Nanobody swaps against a DUF1330 domain-containing protein

The nanobody covered a patch of helix and neighbouring strands on a DUF1330 domain-containing protein from Bacteroidota, where hydrophobic side chains lay among lysines and glutamates. All structures and binding effects here were computed rather than measured, and may be mistaken.

Target sequence: MNKVNLVIVGTINPNEKEALSYYVEKVGELYQEVSAKNVGKYKVSKSLIGENTPSLVSVMEFNDMDSLQAVFEGAAYQELLPYREKAFSKLEAYIS

Starting nanobody, numbered sequentially rather than by an antibody scheme: EVQLVESGGGLVQPGGSLRLSCAASGFDFFYSVMYWVRQAPGKGLEWVSEIDEIIDDIKYADSVEGRFTISRDNAKNTLYLQMNSLRPEDTAVYYCAKETYLSADGSDRRLSRGQGTLVTVSS

Predicted structure:
């Protein structure tokens, strides 16, 4: 079983806290359905190197690529996309 | 399930200090806006303070500003309220709370709180 990490780097819209709260709760339910675990969550306070300062970095561990795809390619997640777009001014996610 | 457990209340003289703690579990504490609310005997629920750590937004009711400090420790999933210069009118049951948004537009939301911790400020 090859575990897969998802590294999420996000900048939030501070005026869209309802959308952020909803998105986080709903995507959290999807993570739980595939037993994905949070490895760490980090509020970013400043940049050491580089000009951009995201709001946060989060790392999720999935049991395999199929589990990750089940979440992000599923219909339930697709329904969350408008709220993701409201909640984050920038969101990047990297598979490692 | 959301669980919030307050502690640290007690009897204290006017001018004294107390630090309340709230142990949180069953939800994503990191992303949550957290609140302290209180209920004095025979009165309704009064908002005291809130913290949205991700955007560094901390707010206080006018009646406590300058005397109370809200903070959180995300590693321990714990919310705190440092109460200094306590007055008899601060006597209340103190609750920590979170809002859960059941709809994306915020029209369907729920306040979860613990059972509270009693603070009595009296000679």
């Amino acid at each position: 079983m090859n575990k897969v990490n998802l590294v999420i780097v996000g900048t939030i819209n501070p005026n869209e806290k309802e959308a952020l709260s909803y998105y986080v709760e709903k995507v959290g339910e999807l993570y739980q359905e595939v037993s994905a675990k949070n490895v760490g969550k980090y509020k970013v306070s400043k940049s050491l190197i580089g000009e951009n300062t995201p709001s946060l970095v989060s790392v999720m561990e999935f049991n395999d690529m199929d589990s990750l795809q089940a979440v992000f390619e599923g219909a339930a997640y697709q329904e969350l996309l408008p709220y993701r777009e409201k909640a984050f001014s920038k969101l990047e996610a990297y598979i490692s | 399930e959301v669980q919030l457990v307050e502690s640290g209340g007690g009897l204290v003289q006017p001018g004294g200090s107390l630090r309340l703690s709230c142990a949180a579990s069953g939800f994503d504490f990191f992303y949550s806006v957290m609140y302290w609310v209180r209920q004095a005997p025979g009165k309704g629920l009064e908002w005291v303070s809130e913290i949205d750590e991700i955007i560094d937004d901390i707010k206080y009711a006018d009646s406590v500003e300058g005397r109370f400090t809200i903070s959180r420790d995300n590693a321990k999933n714990t919310l705190y309220l440092q109460m200094n210069s306590l007055r008899p009118e601060d006597t209340a049951v103190y609750y920590c709370a979170k809002e859960t948004y059941l709809s994306a537009d915020g029209s369907d939301r729920r306040l979860s709180r613990g059972q509270g911790t009693l603070v009595t400020v009296s000679s």

In this first template, binder Phe30 and Tyr31 both lay against target Lys41 and Leu56, while binder Asp28 and Asp56 formed salt bridges with target Lys41 and Lys43, respectively. Each mutant was compared with the template, meaning the best design so far. Residues below are the binder's unless assigned to the target.

Swapping tyrosine 31 to tryptophan, isoleucine 54 to leucine, aspartate 56 to alanine and glutamate 99 to asparagine was predicted to diminish binding. Alanine could not keep the salt bridge to target Lys43, but the mutant could not be placed reliably, leaving the cause unclear.

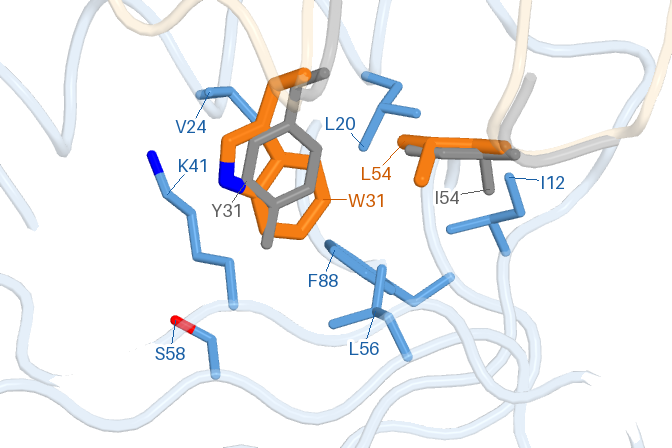
Tyrosine 31 to tryptophan and isoleucine 54 to leucine, old side chains gray and new orange, with target Ile12, Val24 and Leu56 in blue. Here and below, any dashes link polar atoms that lie close in one sampled model; the description keeps to bonds found in a majority of the models.

Computed binding went up with valine 33 to isoleucine, aspartate 52 to tyrosine and isoleucine 54 to leucine. Positions 33 and 52 had lacked steady contacts; now Ile33 in CDR1 met target Lys17, Glu18 and Ser21, and Tyr52 in CDR2 met target Lys17 and Leu20. Residue 54 moved from target Ile12 to target Leu20 and Leu56. Together the swaps probably covered the helix better, and this mutant became the template.

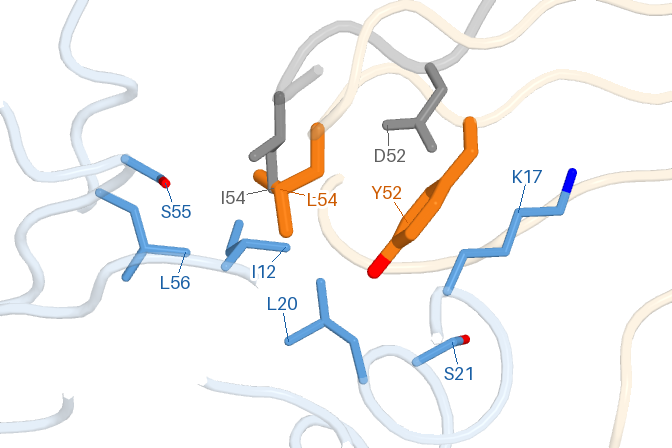
Isoleucine 54 to leucine and aspartate 52 to tyrosine, with target Lys17, Leu20 and Leu56.

Tyrosine 52 to aspartate with leucine 54 to methionine diminished predicted binding. Asp52 formed a salt bridge with target Lys17 and Met54 lay against target Lys43, but both left target Leu20. A charge pair apparently did not make up for the lost hydrophobic cover.

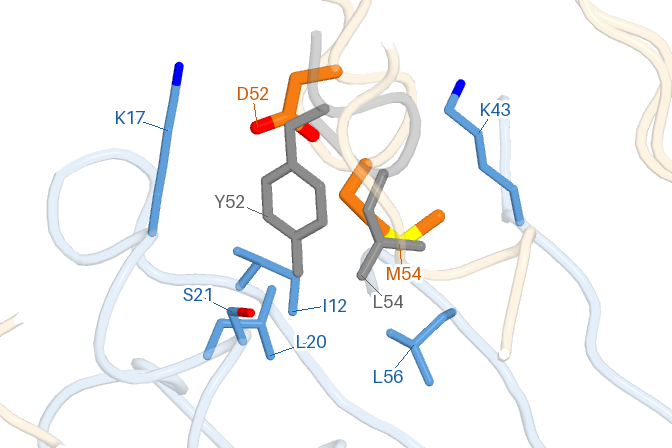
Leucine 54 to methionine and tyrosine 52 to aspartate, with target Lys17, Leu20 and Lys43.

Isoleucine 33 to threonine, aspartate 57 to alanine and glutamate 99 to leucine left computed binding about level, and the template stayed. Thr33 kept little helix contact, and Ala57 gave up a salt bridge to target Lys17. New contacts elsewhere, including Tyr31 against target Leu20, may have compensated.

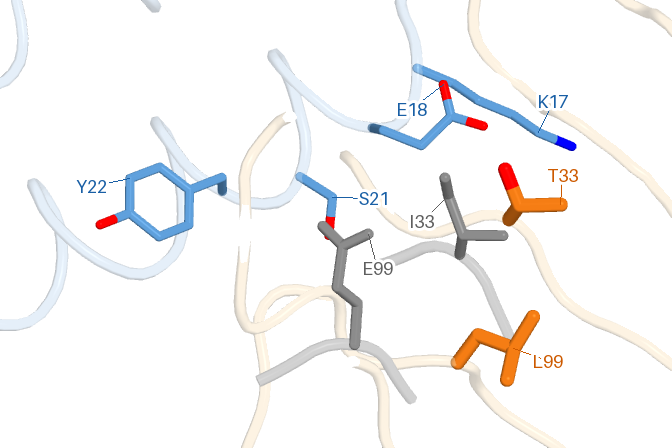
Isoleucine 33 to threonine and glutamate 99 to leucine, with target Lys17 and Ser21.

With phenylalanine 30 to tyrosine, glutamate 53 to arginine, leucine 102 to isoleucine and arginine 109 to proline, computed binding went down. Arg53 put a positive charge against target Lys43, and residue 102 in CDR3 lost its hold on target Glu18, Ala19, Tyr22 and Tyr83. Either could have outweighed Tyr30's new hydrogen bond to the target backbone.

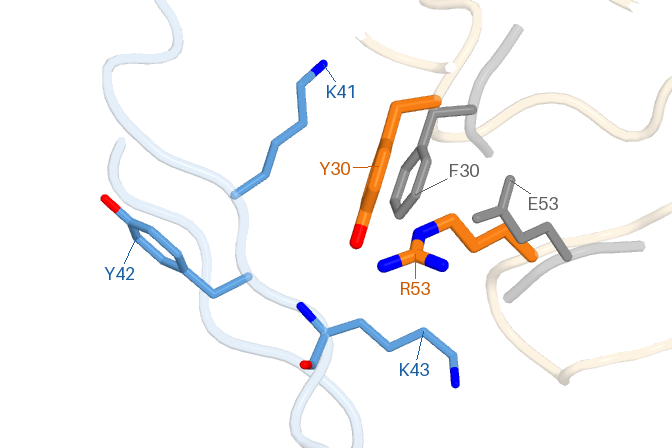
Phenylalanine 30 to tyrosine and glutamate 53 to arginine, with target Lys41 and Lys43.

The mutant carrying glutamate 53 to proline, aspartate 57 to tyrosine and glycine 106 to serine was predicted to diminish binding. Ser106 reached target Glu18, but the binder shifted, and both residue 53's backbone hydrogen bond to target Lys43 and residue 57's salt bridge to target Lys17 disappeared. Proline's rigid backbone may have suited CDR2 poorly.

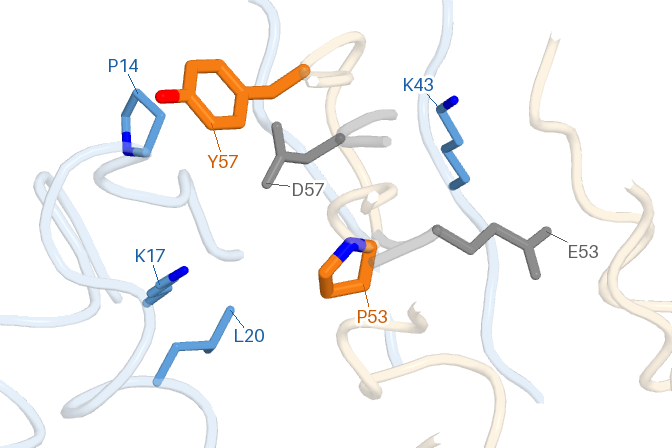
Glutamate 53 to proline and aspartate 57 to tyrosine, with target Lys17 and Lys43.

Phenylalanine 30 to leucine, tyrosine 52 to tryptophan, aspartate 56 to serine and tyrosine 101 to asparagine sent computed binding far down. The swaps altered three aromatics and removed an acid paired with target Lys43, but no dependable structure emerged to show which mattered.

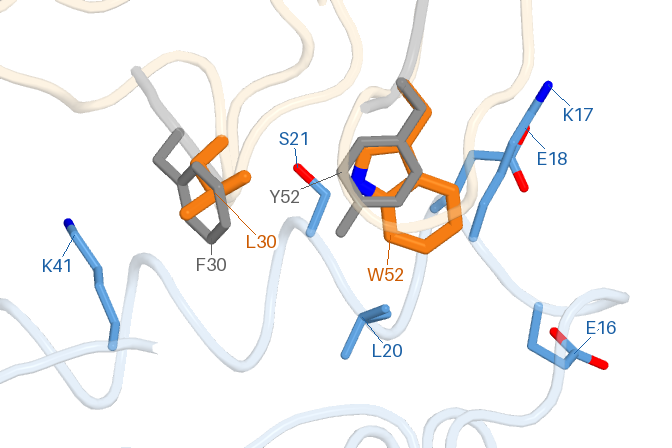
Tyrosine 52 to tryptophan and phenylalanine 30 to leucine, overlaid on the template's pose, with target Lys17, Leu20 and Lys41.

Glutamate 53 to aspartate with alanine 104 to glycine was predicted to boost binding. The shorter acid kept the backbone hydrogen bond to target Lys43 and added packing and a salt bridge there. Gly104 lost alanine's backbone hydrogen bonds to target Tyr83 and Lys86. The charge pair was a plausible cause, though neither swap was tested alone. Both entered the template.

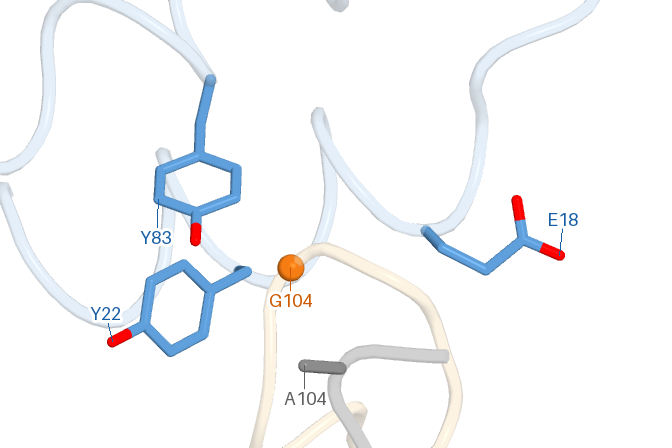
Alanine 104 to glycine, the old binder overlaid on the new pose, with target Glu18, Tyr22 and Tyr83.

Swapping phenylalanine 30 to leucine, isoleucine 33 to leucine, aspartate 53 to valine and leucine 102 to valine greatly diminished predicted binding. Leu30 missed target Tyr42 and Leu56, which the ring had covered, and Val53 lost the polar bonds to target Lys43. Both probably loosened the hold on the strands.

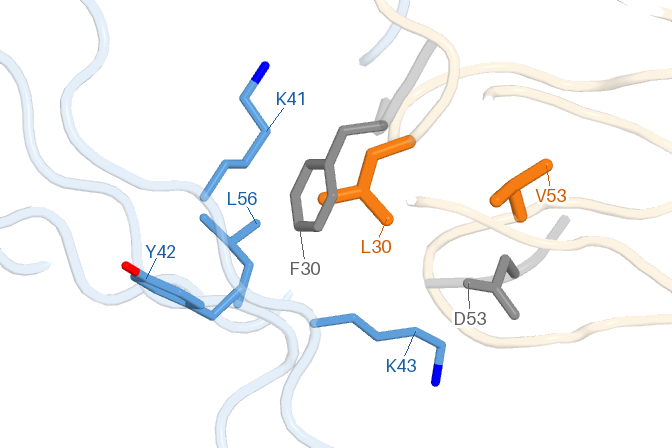
Phenylalanine 30 to leucine and aspartate 53 to valine, with target Tyr42, Lys43 and Leu56.

After tyrosine 31 to alanine, glutamate 50 to tyrosine, isoleucine 55 to tryptophan and glycine 104 to isoleucine, computed binding went down sharply. Trp55 spread beyond target Ile12 and Pro14, and Ile104 gained packing, but residue 31 lost target Leu56 and Tyr52 left target Leu20. Bulk at the edges seemed a poor substitute for these central contacts.

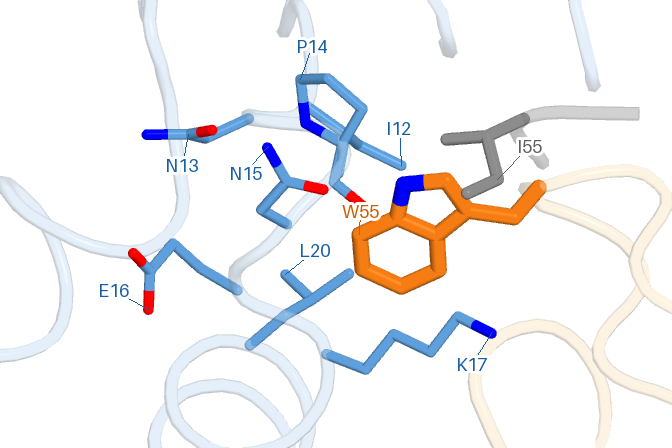
Isoleucine 55 to tryptophan, with target Ile12, Pro14 and Lys17.

Isoleucine 33 to aspartate with glutamate 99 to leucine made little difference to predicted binding and was not kept. Residue 33 exchanged packing against target Lys17 for a salt bridge, apparently an even trade. Residue 99 only grazed target Ser21 in either form.

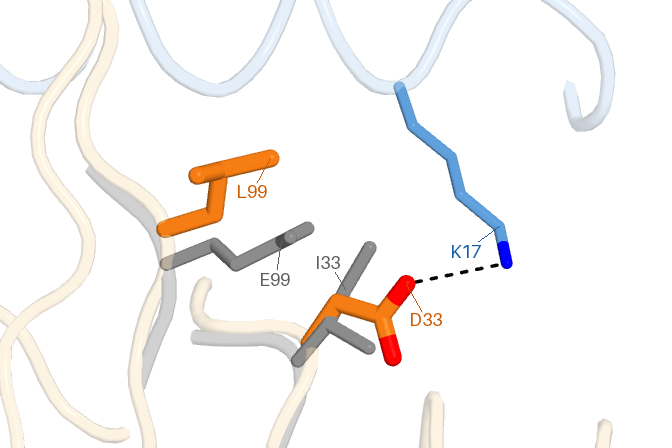
Isoleucine 33 to aspartate and glutamate 99 to leucine, with target Lys17.

Phenylalanine 30 to tryptophan, tyrosine 52 to aspartate and glycine 104 to arginine were predicted to diminish binding. Trp30 kept the same partners and Arg104 gained a salt bridge to target Glu79, but Asp52 lost the ring's packing on target Lys17 and Leu20. This again suggested that position 52 benefited from a ring.

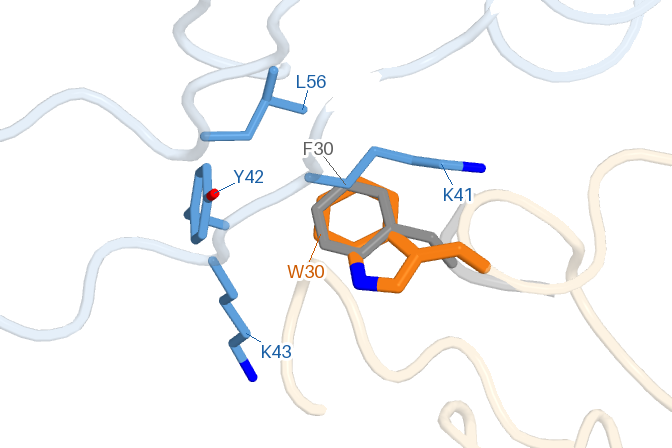
Phenylalanine 30 to tryptophan, with target Lys41, Tyr42, Lys43 and Leu56.

With aspartate 57 to glutamate, glutamate 99 to leucine, aspartate 108 to arginine and arginine 109 to tyrosine, computed binding went up sharply. Asp57 had no steady contact in this template, whereas the longer Glu57 formed a salt bridge with target Lys17. Leu99 only brushed target Glu25, and residues 108 and 109 made no lasting contact. The bridge may have helped, but an earlier mutant had lost one there without net cost, so the contacts did not fully explain the gain. All four swaps entered the template.

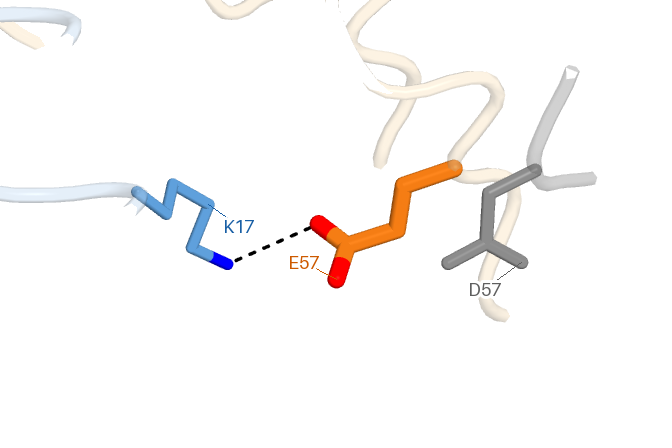
Aspartate 57 to glutamate, with target Lys17.

Serine 32 to asparagine, aspartate 53 to glutamate and leucine 102 to valine strongly diminished predicted binding. Glu53 actually touched target Lys43 more than Asp53 did in this template, and the other two positions had little contact before or after. The cost may have been indirect, as Ile33, Leu54 and Ile55 each lost a helix contact.

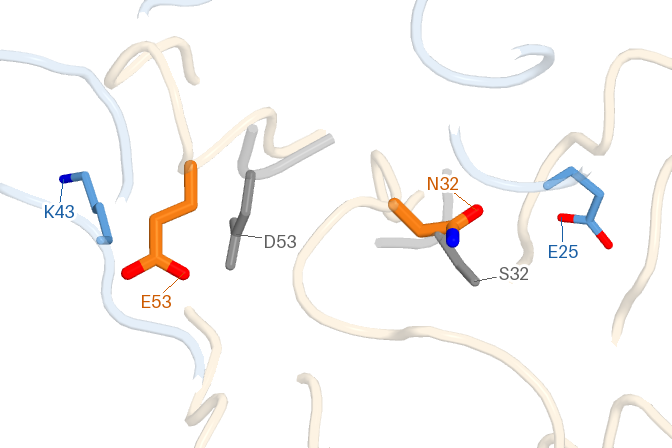
Aspartate 53 to glutamate and serine 32 to asparagine, with target Glu25 and Lys43.

For tyrosine 52 to phenylalanine, aspartate 53 to glutamate, leucine 54 to isoleucine and glycine 104 to alanine, computed binding went down. Phe52 kept tyrosine's partners and Ile54 gained some. Ala104 lay against target Tyr22 and Tyr83 but lacked glycine's backbone hydrogen bond with target Ala19. That loss may have contributed, along with reduced strand contact by Phe30 and Tyr31.

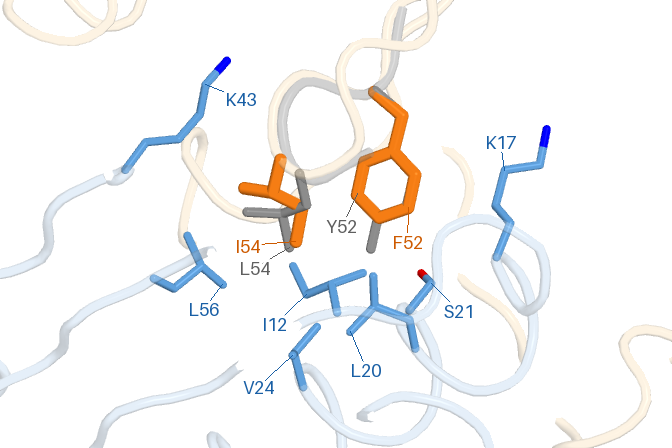
Tyrosine 52 to phenylalanine and leucine 54 to isoleucine, with target Ile12, Lys17 and Leu20.

Aspartate 28 to glutamate, serine 103 to isoleucine and glycine 104 to arginine were predicted to diminish binding greatly. Glu28 kept the salt bridge to target Lys41 and Ile103 reached target Lys26, but Arg104 lost the backbone bond with target Ala19. The bulkier CDR3 probably sat less well against the helix.

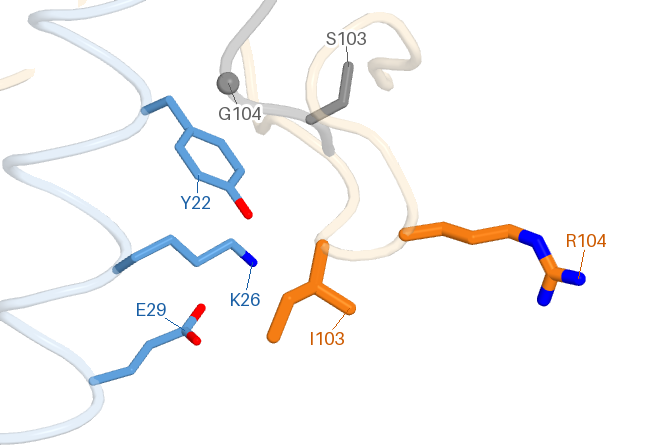
Glycine 104 to arginine and serine 103 to isoleucine, the old binder overlaid on the new pose, with target Tyr22, Lys26 and Glu29.

Isoleucine 33 to tyrosine, glutamate 50 to glutamine, threonine 100 to arginine and serine 103 to isoleucine took computed binding far down. Neutral Gln50 lost a salt bridge to target Lys17, and Tyr33 lost contact with target Ser21. Arg100 paired with target Glu25 but also approached target Lys26, where repulsion may have offset the gain.

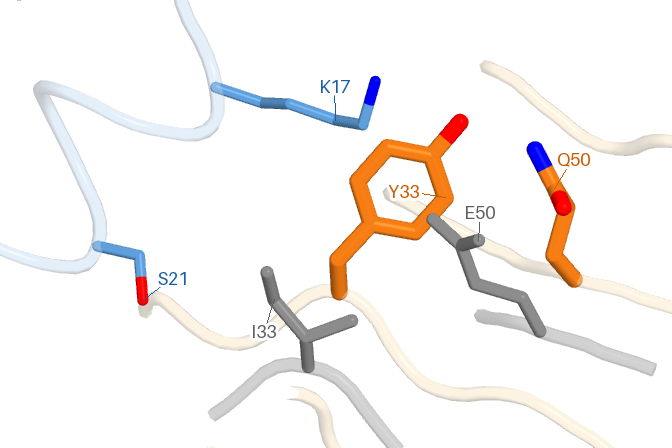
Isoleucine 33 to tyrosine and glutamate 50 to glutamine, with target Lys17 and Ser21.

The best design, with predicted binding far above the start, carried Ile33, Tyr52, Asp53, Leu54, Glu57, Leu99, Gly104, Arg108 and Tyr109.

Final sequence: EVQLVESGGGLVQPGGSLRLSCAASGFDFFYSIMYWVRQAPGKGLEWVSEIYDLIDEIKYADSVEGRFTISRDNAKNTLYLQMNSLRPEDTAVYYCAKLTYLSGDGSRYRLSRGQGTLVTVSS

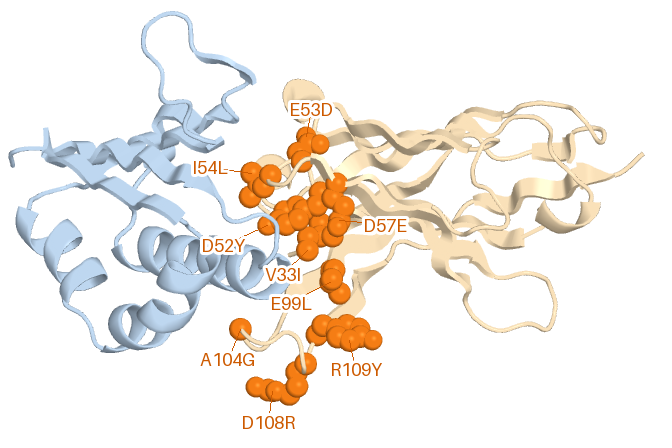
The final complex, with the target pale blue, the binder pale orange and side chains differing from the start as orange spheres.

The predictions favored aromatics at binder positions 30 and 31 over the target's strands, with a ring at 52 and leucine at 54 covering target Leu20. Around this core they favored acids facing lysines: Asp28 for target Lys41, Asp56 and possibly Asp53 for target Lys43, and Glu50 and Glu57 for target Lys17. In CDR3, Lys98 paired with target Glu25, Tyr101 lay along the helix, and glycine at 104 bonded to the backbone of target Ala19. Although swaps always came in groups, the predictions argued against removing the rings at 30, 31 or 52, dropping the acids at 50, 53 or 56, and adding bulk at 103 or 104.